# Editing a minibinder against a Marinobacter Rap1a domain protein

The target, a Rap1a immunity protein domain-containing protein from an unclassified Marinobacter: MILALLPGAAFASGNKLLDHCNAAIDFMDNEPANPDFGALGYCFGMMQGVTNTNAMYEVQLGKDALFCAPEAGLNNGQAARIVVKYLKDNPKELHRHGTILAISAFMQAYPCE

The starting minibinder, 79 residues long: MTLEEKVRRHSRKRAAADELIERFYEVQARYRASGGGDEAAKREMDELLIQIYKIIRDMPIDLSHRYILALLEALRRSR

Co-folded model of the target and the binder:
Amino acid sequence: MILALLPGAAFASGNKLLDHCNAAIDFMDNEPANPDFGALGYCFGMMQGVTNTNAMYEVQLGKDALFCAPEAGLNNGQAARIVVKYLKDNPKELHRHGTILAISAFMQAYPCE
Amino acid sequence: MTLEEKVRRHSRKRAAADELIERFYEVQARYRASGGGDEAAKREMDELLIQIYKIIRDMPIDLSHRYILALLEALRRSR
């Protein structure tokens, strides 16, 4: 009974990330009358979490970062656009974990030389 | 700019969002007390969330690679 009441695994797949970050892009571009505030929090939280963590590897642990943000800087809105493009370009990968796909998107867009 | 100045600037941007979030919870409490009938509170909640997410959209990535390198250089020079 307790197991039957547990929600199904909340799979944080690339499908979920794409859906939620599309809502964030819609918010930024179209100012919809009814923004999906939950999706915005999910998308921008993922952008901030992944990029902050990558930056810590180089500063705190002495390891090379997985990707290298541009010299001009990167904000959460631009990061979301980069990830959405990658996900749309790679539909075969959408079943994989969203965090892995976000990292892959940034590695493709901002490889370290 | 010193490391402490950079940290204070970042903290001030977060403080602006935090003030809006605290206001949001105050208005939400009124909305809940009304049983969902307070339309003005609902509109204010939505307006606050829009303002909050515009700030979050425009936040630079905390401790971004470039800011982190600047902080490391500042720490090296303070030795």

The binder's second helix lies against a largely hydrophobic target patch that includes Phe27, Met28, Phe37, Leu40 and Phe44. Nearby, the binder's backbone forms hydrogen bonds with target Leu74, Asn76 and Gly77.

Every structure and outcome here is computed, and none is measured. Each variant is made from the reference, meaning the best design so far, and its edits carry forward only if it improves on that design.

## p.Arg57Val

Does p.Arg57Val impair binding to the target?

No, it is predicted to improve binding, and this variant becomes the reference. Binder Arg57 rests against target Met28, whereas valine also reaches target Phe27 and Phe44 and keeps the backbone bonds to Asn76 and Gly77. A compact nonpolar side chain probably suits this patch better than a long, charged one.

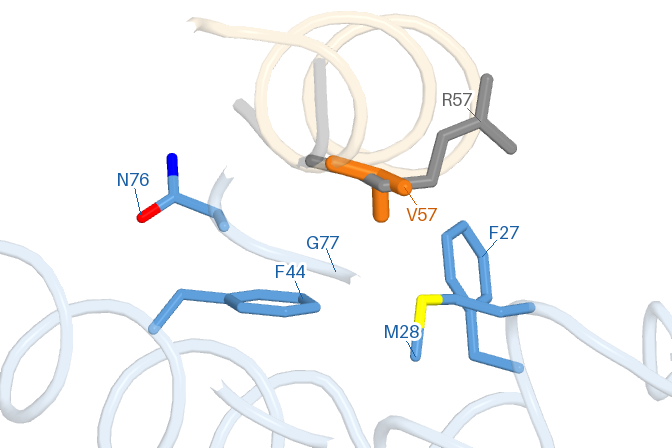
The p.Arg57Val edit, with the old side chain in gray, the new one in orange, and target residues including Phe27, Met28 and Phe44 in blue. These views use one predicted model apiece and draw its polar contacts as dashes; only those that persist from model to model count as bonds in the text.

## p.Ile50Val and p.Met59Ile

Do p.Ile50Val and p.Met59Ile together favour or disfavour binding?

They disfavour it in the prediction. Binder position 50 trades target Pro35 for Phe27 while staying on Phe37, and binder position 59 keeps its backbone bond to target Asn76. Binder Asp62 stops packing against target Leu74. Neither edit can be blamed alone.

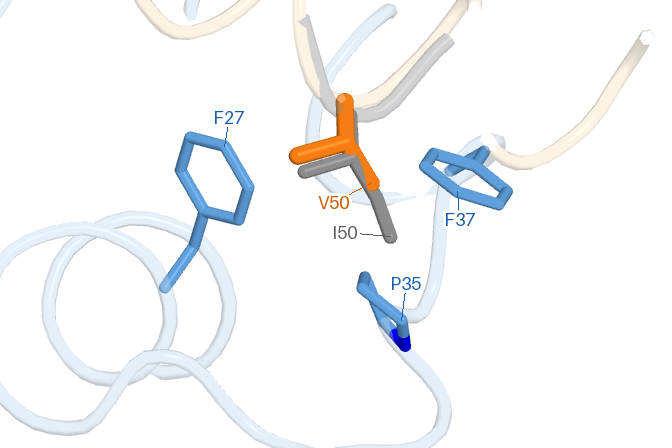
The p.Ile50Val edit beside target Phe27, Pro35 and Phe37.

## p.Tyr53Phe and p.Leu75Phe

If the binder carried p.Tyr53Phe and p.Leu75Phe, would its binding get stronger?

Yes, it is predicted to, and both edits are kept. Without its hydroxyl, binder residue 53 loses hydrogen bonds to the target backbone at Phe37 and Gly41, but its ring stays among the hydrophobic side chains. Binder residue 75 has no lasting contact before or after. The binder shifts, and its Met59 and Ser64 gain hydrogen bonds to target Asn76, which may outweigh the losses.

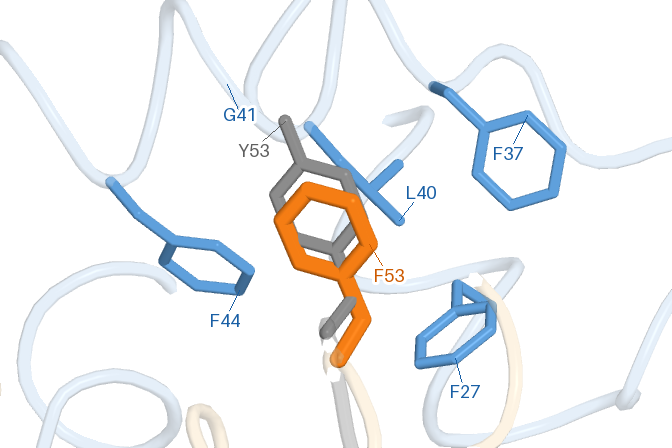
The p.Tyr53Phe edit among target Phe27, Phe37, Leu40, Gly41 and Phe44.

## p.His65Arg and p.Ile68Asn

Are p.His65Arg and p.Ile68Asn likely to make the binder stickier?

No, it is predicted to be less sticky. Binder His65 hydrogen-bonds to target Gln48, and binder Ile68 lies against target Phe44 and Gln48. Their replacements, in a shifted pose, only graze the target around Val59, suggesting that the third helix loses a useful hold.

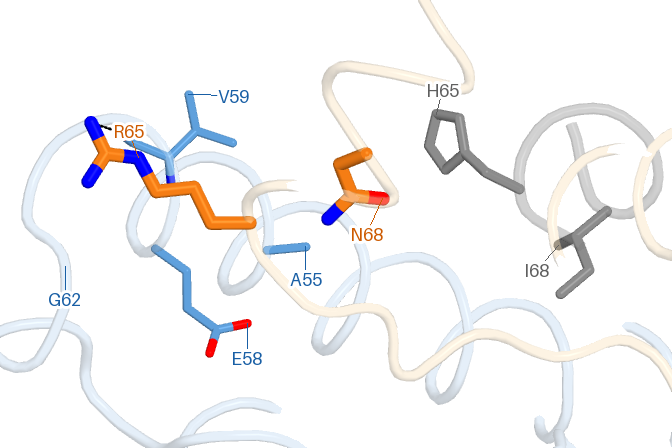
The p.Ile68Asn and p.His65Arg edits near target Ala55, Glu58, Val59 and Gly62, with the old binder laid onto the new pose.

## p.Ile56His and p.Val57Met

Would one anticipate weaker binding than the reference with p.Ile56His and p.Val57Met?

Yes, much weaker binding is predicted. Binder His56 picks up target Phe44, and binder Met57 keeps valine's partners. However, the pose moves, breaking hydrogen bonds from binder Met59 and Ser64 to target Asn76 and from binder His65 to target Gln48. The new side chains may fit only by displacing their neighbours.

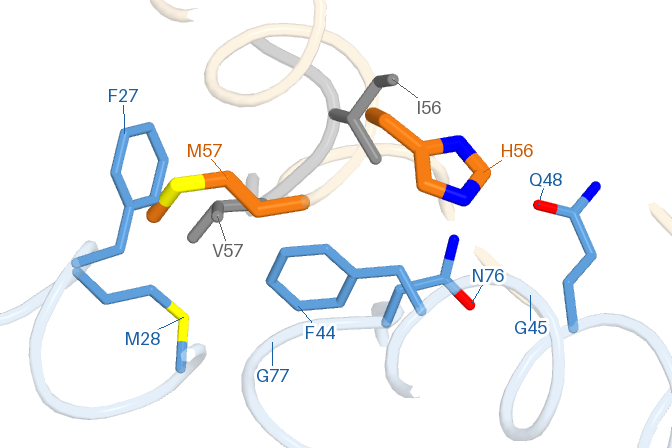
The p.Val57Met and p.Ile56His edits near target Phe27, Met28, Phe44 and Asn76.

## p.Lys6Pro and p.Leu49Phe

I need a binder at least as good as the reference. Does p.Lys6Pro with p.Leu49Phe clear that bar?

No, its predicted binding falls far short. Binder residue 6 loses a faint touch on target Ala72 and Gly73, while binder residue 49 stays on target Phe37. These contacts explain little, though proline may destabilise the first helix.

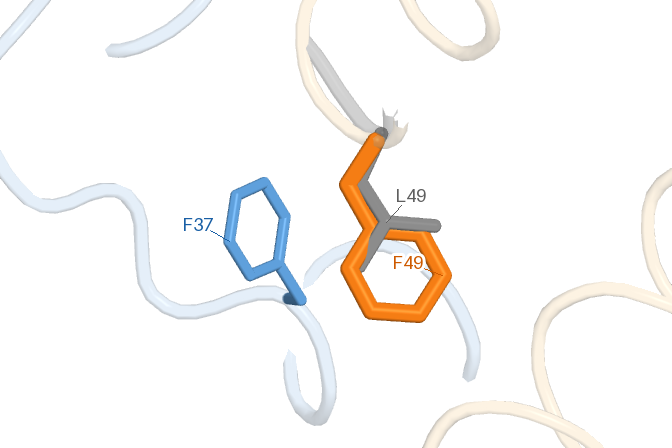
The p.Leu49Phe edit beside target Phe37.

## p.Lys6Phe and p.Asp46Glu

Do p.Lys6Phe and p.Asp46Glu impair binding?

Yes, predicted binding is severely impaired. Binder Phe6 only brushes target Ala72, and binder Glu46 meets target Phe37 as aspartate does. The contacts do not account for so large a drop.

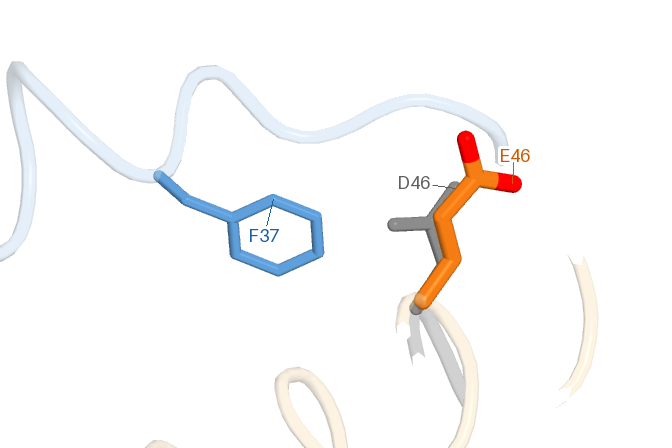
The p.Asp46Glu edit beside target Phe37.

## p.Ile21Leu and p.Arg79Gln

Is binding favoured or disfavoured by p.Ile21Leu with p.Arg79Gln?

It is predicted to be favoured, and this variant becomes the reference. Neither position holds a persistent target contact before or after, although binder Met1 now meets target Ala72. Any benefit is presumably indirect.

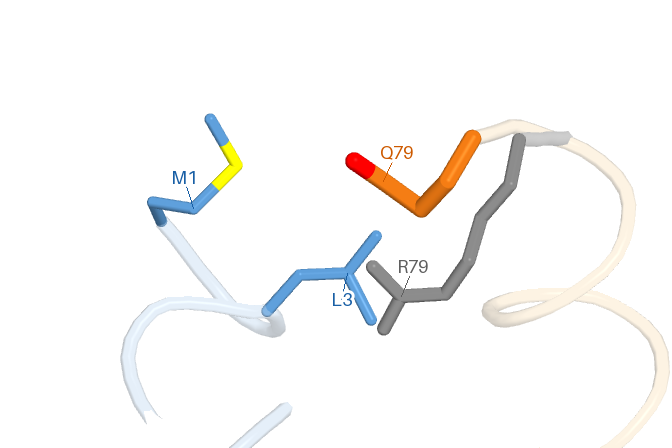
The p.Arg79Gln edit with target Met1 and Leu3.

## p.Lys6Arg

Would binding get stronger if the binder carried p.Lys6Arg?

No, predicted binding stays about the same, so lysine remains. Arginine settles against target Ala72, where lysine only skims the loop, but binder Ile61 loses target Thr51. The two changes may offset each other.

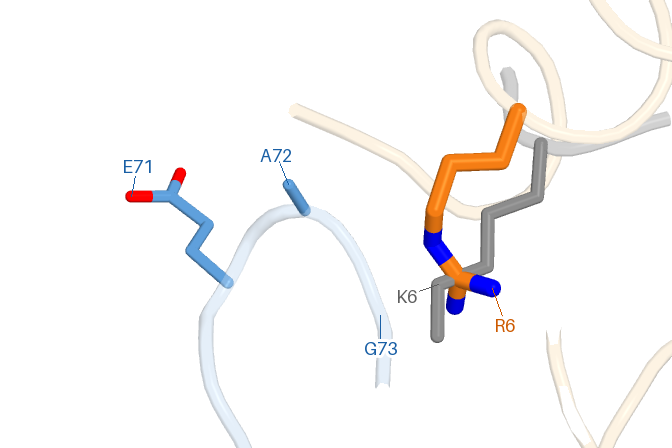
The p.Lys6Arg edit beside target Glu71, Ala72 and Gly73.

## p.Ile61Trp and p.Phe75Val

Is the binder likely to be stickier with p.Ile61Trp and p.Phe75Val?

No, it is expected to be less sticky. Binder Ile61 nestles among target residues including Met47, Gln48, Leu74 and Asn76. Tryptophan reaches further, to target Phe67 and Phe106, but gives up Gln48 and Asn76 as the pose shifts. Binder Phe75, which by now touches target Phe37, loses that contact as valine. Either edit could be responsible.

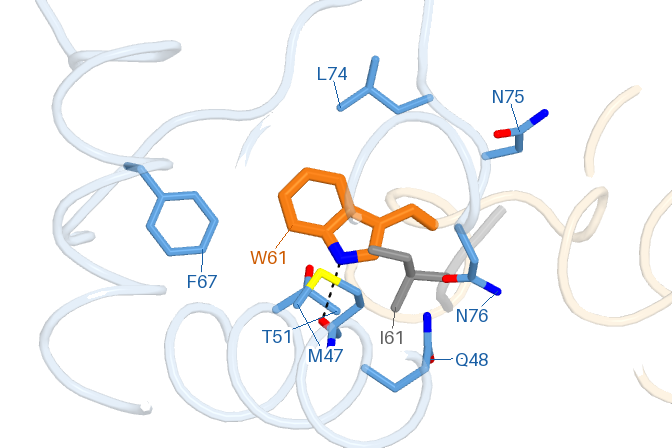
The p.Ile61Trp edit among target Met47, Gln48, Phe67, Leu74 and Asn76.

## p.Lys54Phe and p.Ile61Val

Should one expect the variant with p.Lys54Phe and p.Ile61Val to bind less well than the reference?

Yes, weaker binding is expected. Binder residue 54 gains packing against target Met28 but forfeits its salt bridge to target Glu31. The smaller binder Val61 no longer packs against target Met47, Thr51 or Leu74. Both losses plausibly matter.

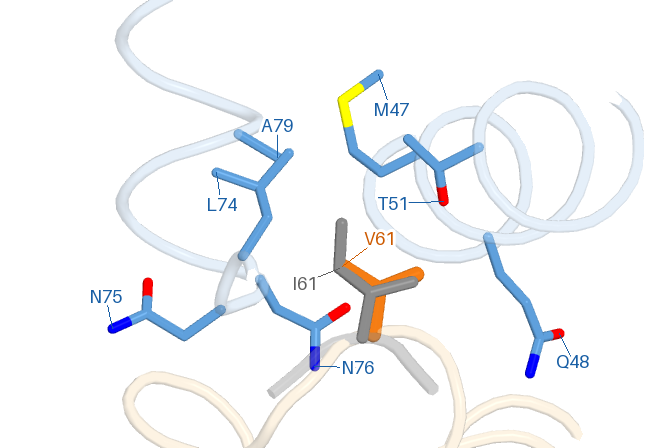
The p.Ile61Val edit among target Met47, Gln48, Thr51 and Leu74.

## p.Asp46Tyr and p.Ile50Val

If I need to match the reference or better it, will p.Asp46Tyr with p.Ile50Val do?

No, it falls short in the prediction. Binder Tyr46 finds no partner beyond target Phe37, while shortening binder residue 50 loses target Phe27 and Pro35. Valine may have too little reach here.

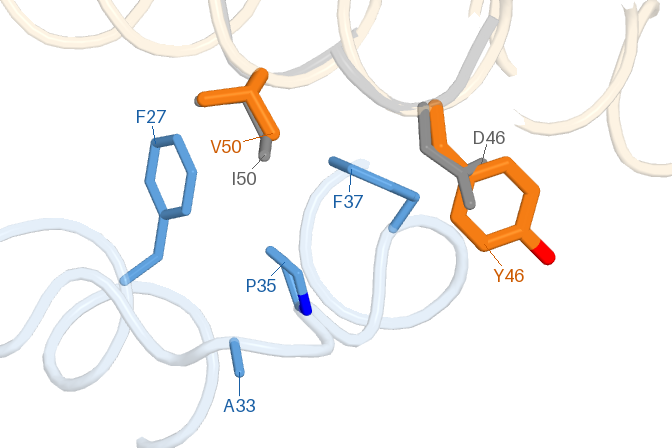
The p.Ile50Val and p.Asp46Tyr edits near target Phe27, Ala33, Pro35 and Phe37.

## p.Phe53Ala and p.Leu72Asn

Does combining p.Phe53Ala and p.Leu72Asn impair binding?

No, predicted binding is left about intact, and the reference stands. Binder Ala53 keeps target Phe27 but loses Phe37, Leu40 and Phe44, while binder residue 72 stays on target Gly41. Binder Leu71 gains target Phe37, Leu40 and Gly41, perhaps compensating for the missing ring.

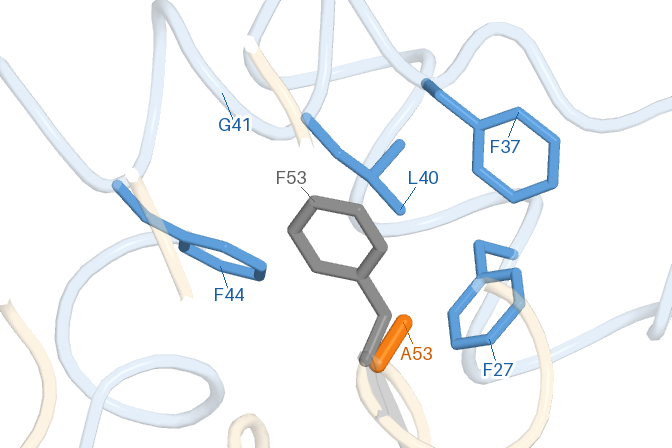
The p.Phe53Ala edit among target Phe27, Phe37, Leu40 and Phe44.

## p.Asp46Trp and p.Ile50Trp

Do p.Asp46Trp and p.Ile50Trp work for or against binding?

They are predicted to work against it. Both positions keep their partners, with binder Trp46 adding target Pro35 and binder Trp50 adding target Glu31. The extra contacts do not explain the decline, though two bulky rings may be hard to accommodate beside this loop.

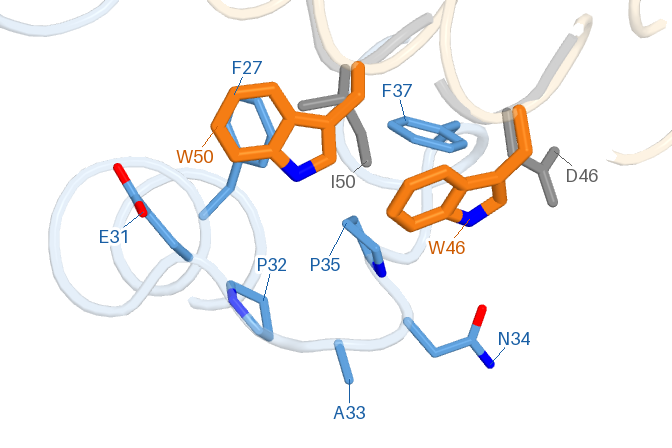
The p.Ile50Trp and p.Asp46Trp edits near target Phe27, Glu31, Pro35 and Phe37.

## p.Asp46Ser and p.Ile61Val

With p.Asp46Ser and p.Ile61Val, would the binder hold on more strongly?

No, modelled binding weakens instead. Binder Ser46 stays on target Phe37, but binder Val61 loses target Met47, Gln48 and Asn75. Both variants with this valine lose Met47 and fare worse, hinting that isoleucine fits better, though neither isolates the edit.

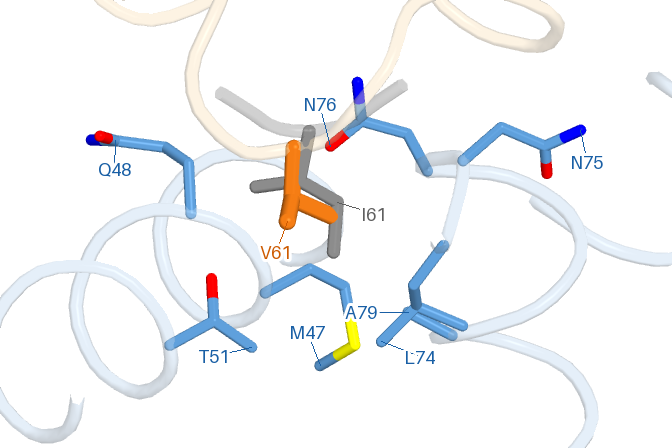
The p.Ile61Val edit with target Met47, Gln48, Asn75 and Asn76.

## p.Asp46His and p.Ile50Lys

Are p.Asp46His and p.Ile50Lys likely to give a stickier binder?

Yes, it is predicted to be stickier, and both edits join the reference. Binder His46 stays on target Phe37. Binder Lys50 preserves isoleucine's contacts with target Phe27, Pro35 and Phe37 and adds a hydrogen bond to the backbone of target Ala33. Lysine's nonpolar stem and charged tip may suit this edge of the patch, although histidine could share the credit.

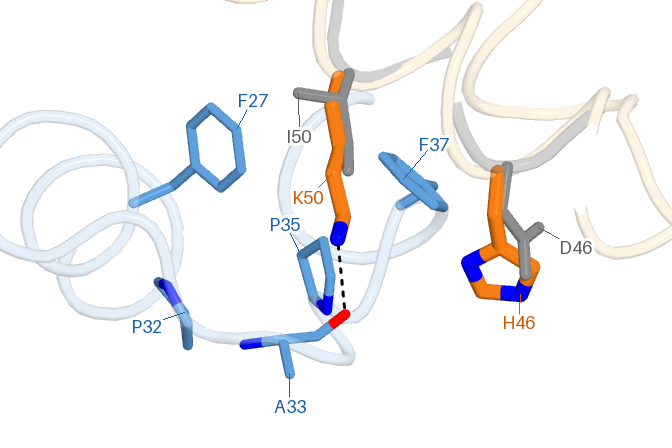
The p.Ile50Lys and p.Asp46His edits near target Phe27, Ala33, Pro35 and Phe37.

## p.Met59Glu and p.Leu71Phe

Would one anticipate poorer binding than the reference from p.Met59Glu with p.Leu71Phe?

Yes, far poorer binding is predicted. Binder Glu59 gains a hydrogen bond to target Gln48 but retains only the backbone-to-backbone link with target Asn76. Binder residue 71 leaves target Phe37 and Gly41, and the pose shifts. The new charge, the larger ring or both may unseat the binder.

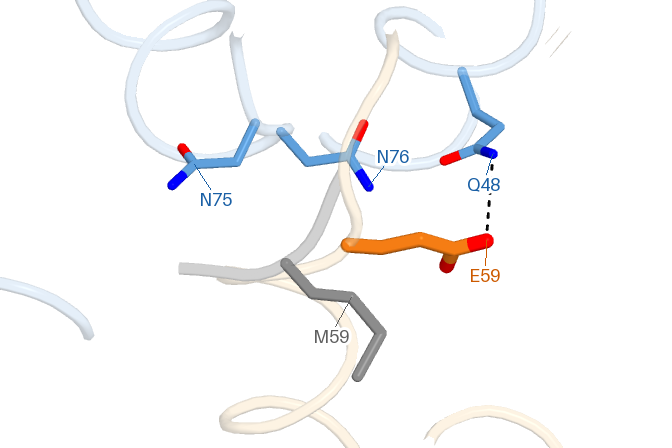
The p.Met59Glu edit beside target Gln48, Asn75 and Asn76.

## p.Lys6Asn and p.His65Ser

I want nothing weaker than the reference. Does p.Lys6Asn with p.His65Ser qualify?

No, its computed binding falls short. Binder residue 6 has no stable contact in either form. Binder Ser65 touches target Gln48 but lacks histidine's hydrogen bond, a plausible cause of the decline.

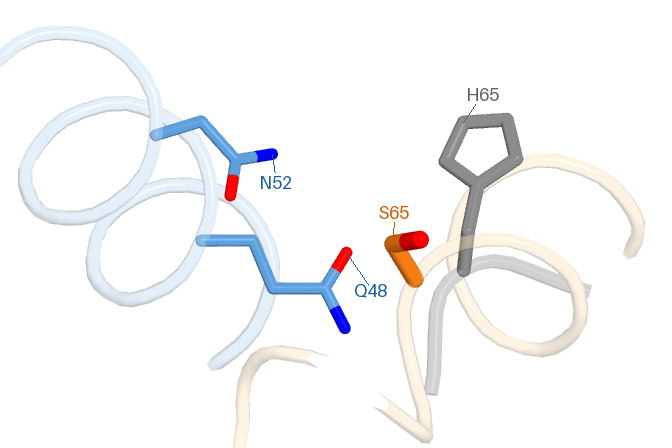
The p.His65Ser edit beside target Gln48 and Asn52.

## The resulting design

The best design overall carries p.Ile21Leu, p.Asp46His, p.Ile50Lys, p.Tyr53Phe, p.Arg57Val, p.Leu75Phe and p.Arg79Gln. It is predicted to bind far better than the start, with a confidently modelled interface.

Its sequence: MTLEEKVRRHSRKRAAADELLERFYEVQARYRASGGGDEAAKREMHELLKQIFKIIVDMPIDLSHRYILALLEAFRRSQ

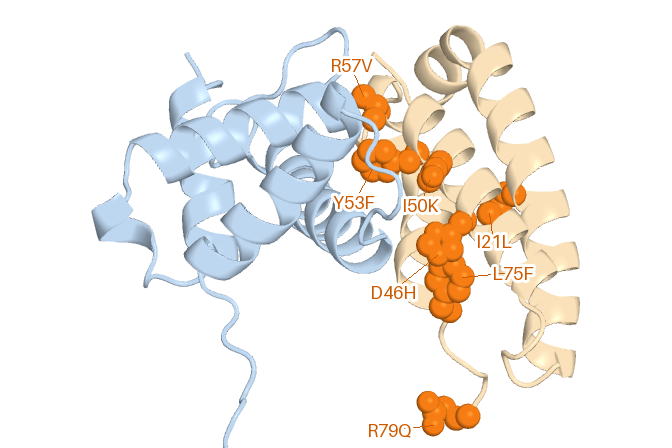
The whole final complex, with the target in pale blue, the binder in pale orange, and side chains that differ from the start as orange spheres.

## What does this target want from a binder?

The predictions favour nonpolar cover over target Phe27, Met28 and Phe44. A compact valine at binder position 57 is the only gain traced to a single edit. Binder Phe53 also covers this patch, though alanine is tolerated in a variant where binder Leu71 gains nearby contacts. At the rim, the favoured design pairs binder Lys50 with the backbone of target Ala33 and binder Lys54 with target Glu31, while binder His46 and Leu49 rest on target Phe37.

They also favour backbone hydrogen bonds from binder positions 56, 57, 59 and 61 to target Leu74, Asn76 and Gly77, with a medium-sized isoleucine at binder position 61. Polar binder Ser64 and His65 bond to target Asn76 and Gln48 respectively, and aliphatic binder Ile68 and Leu71 lie over target Gly41.

Judging from paired edits, the predictions discourage valine or tryptophan at binder positions 50 and 61, histidine at 56 with methionine at 57, glutamate at 59 with phenylalanine at 71, and replacing His65. Proline or phenylalanine at binder position 6 also appears in variants that fare far worse. Additional contacts alone do not ensure better predicted binding, especially when the bonds around target Gln48 and Asn76 are disturbed.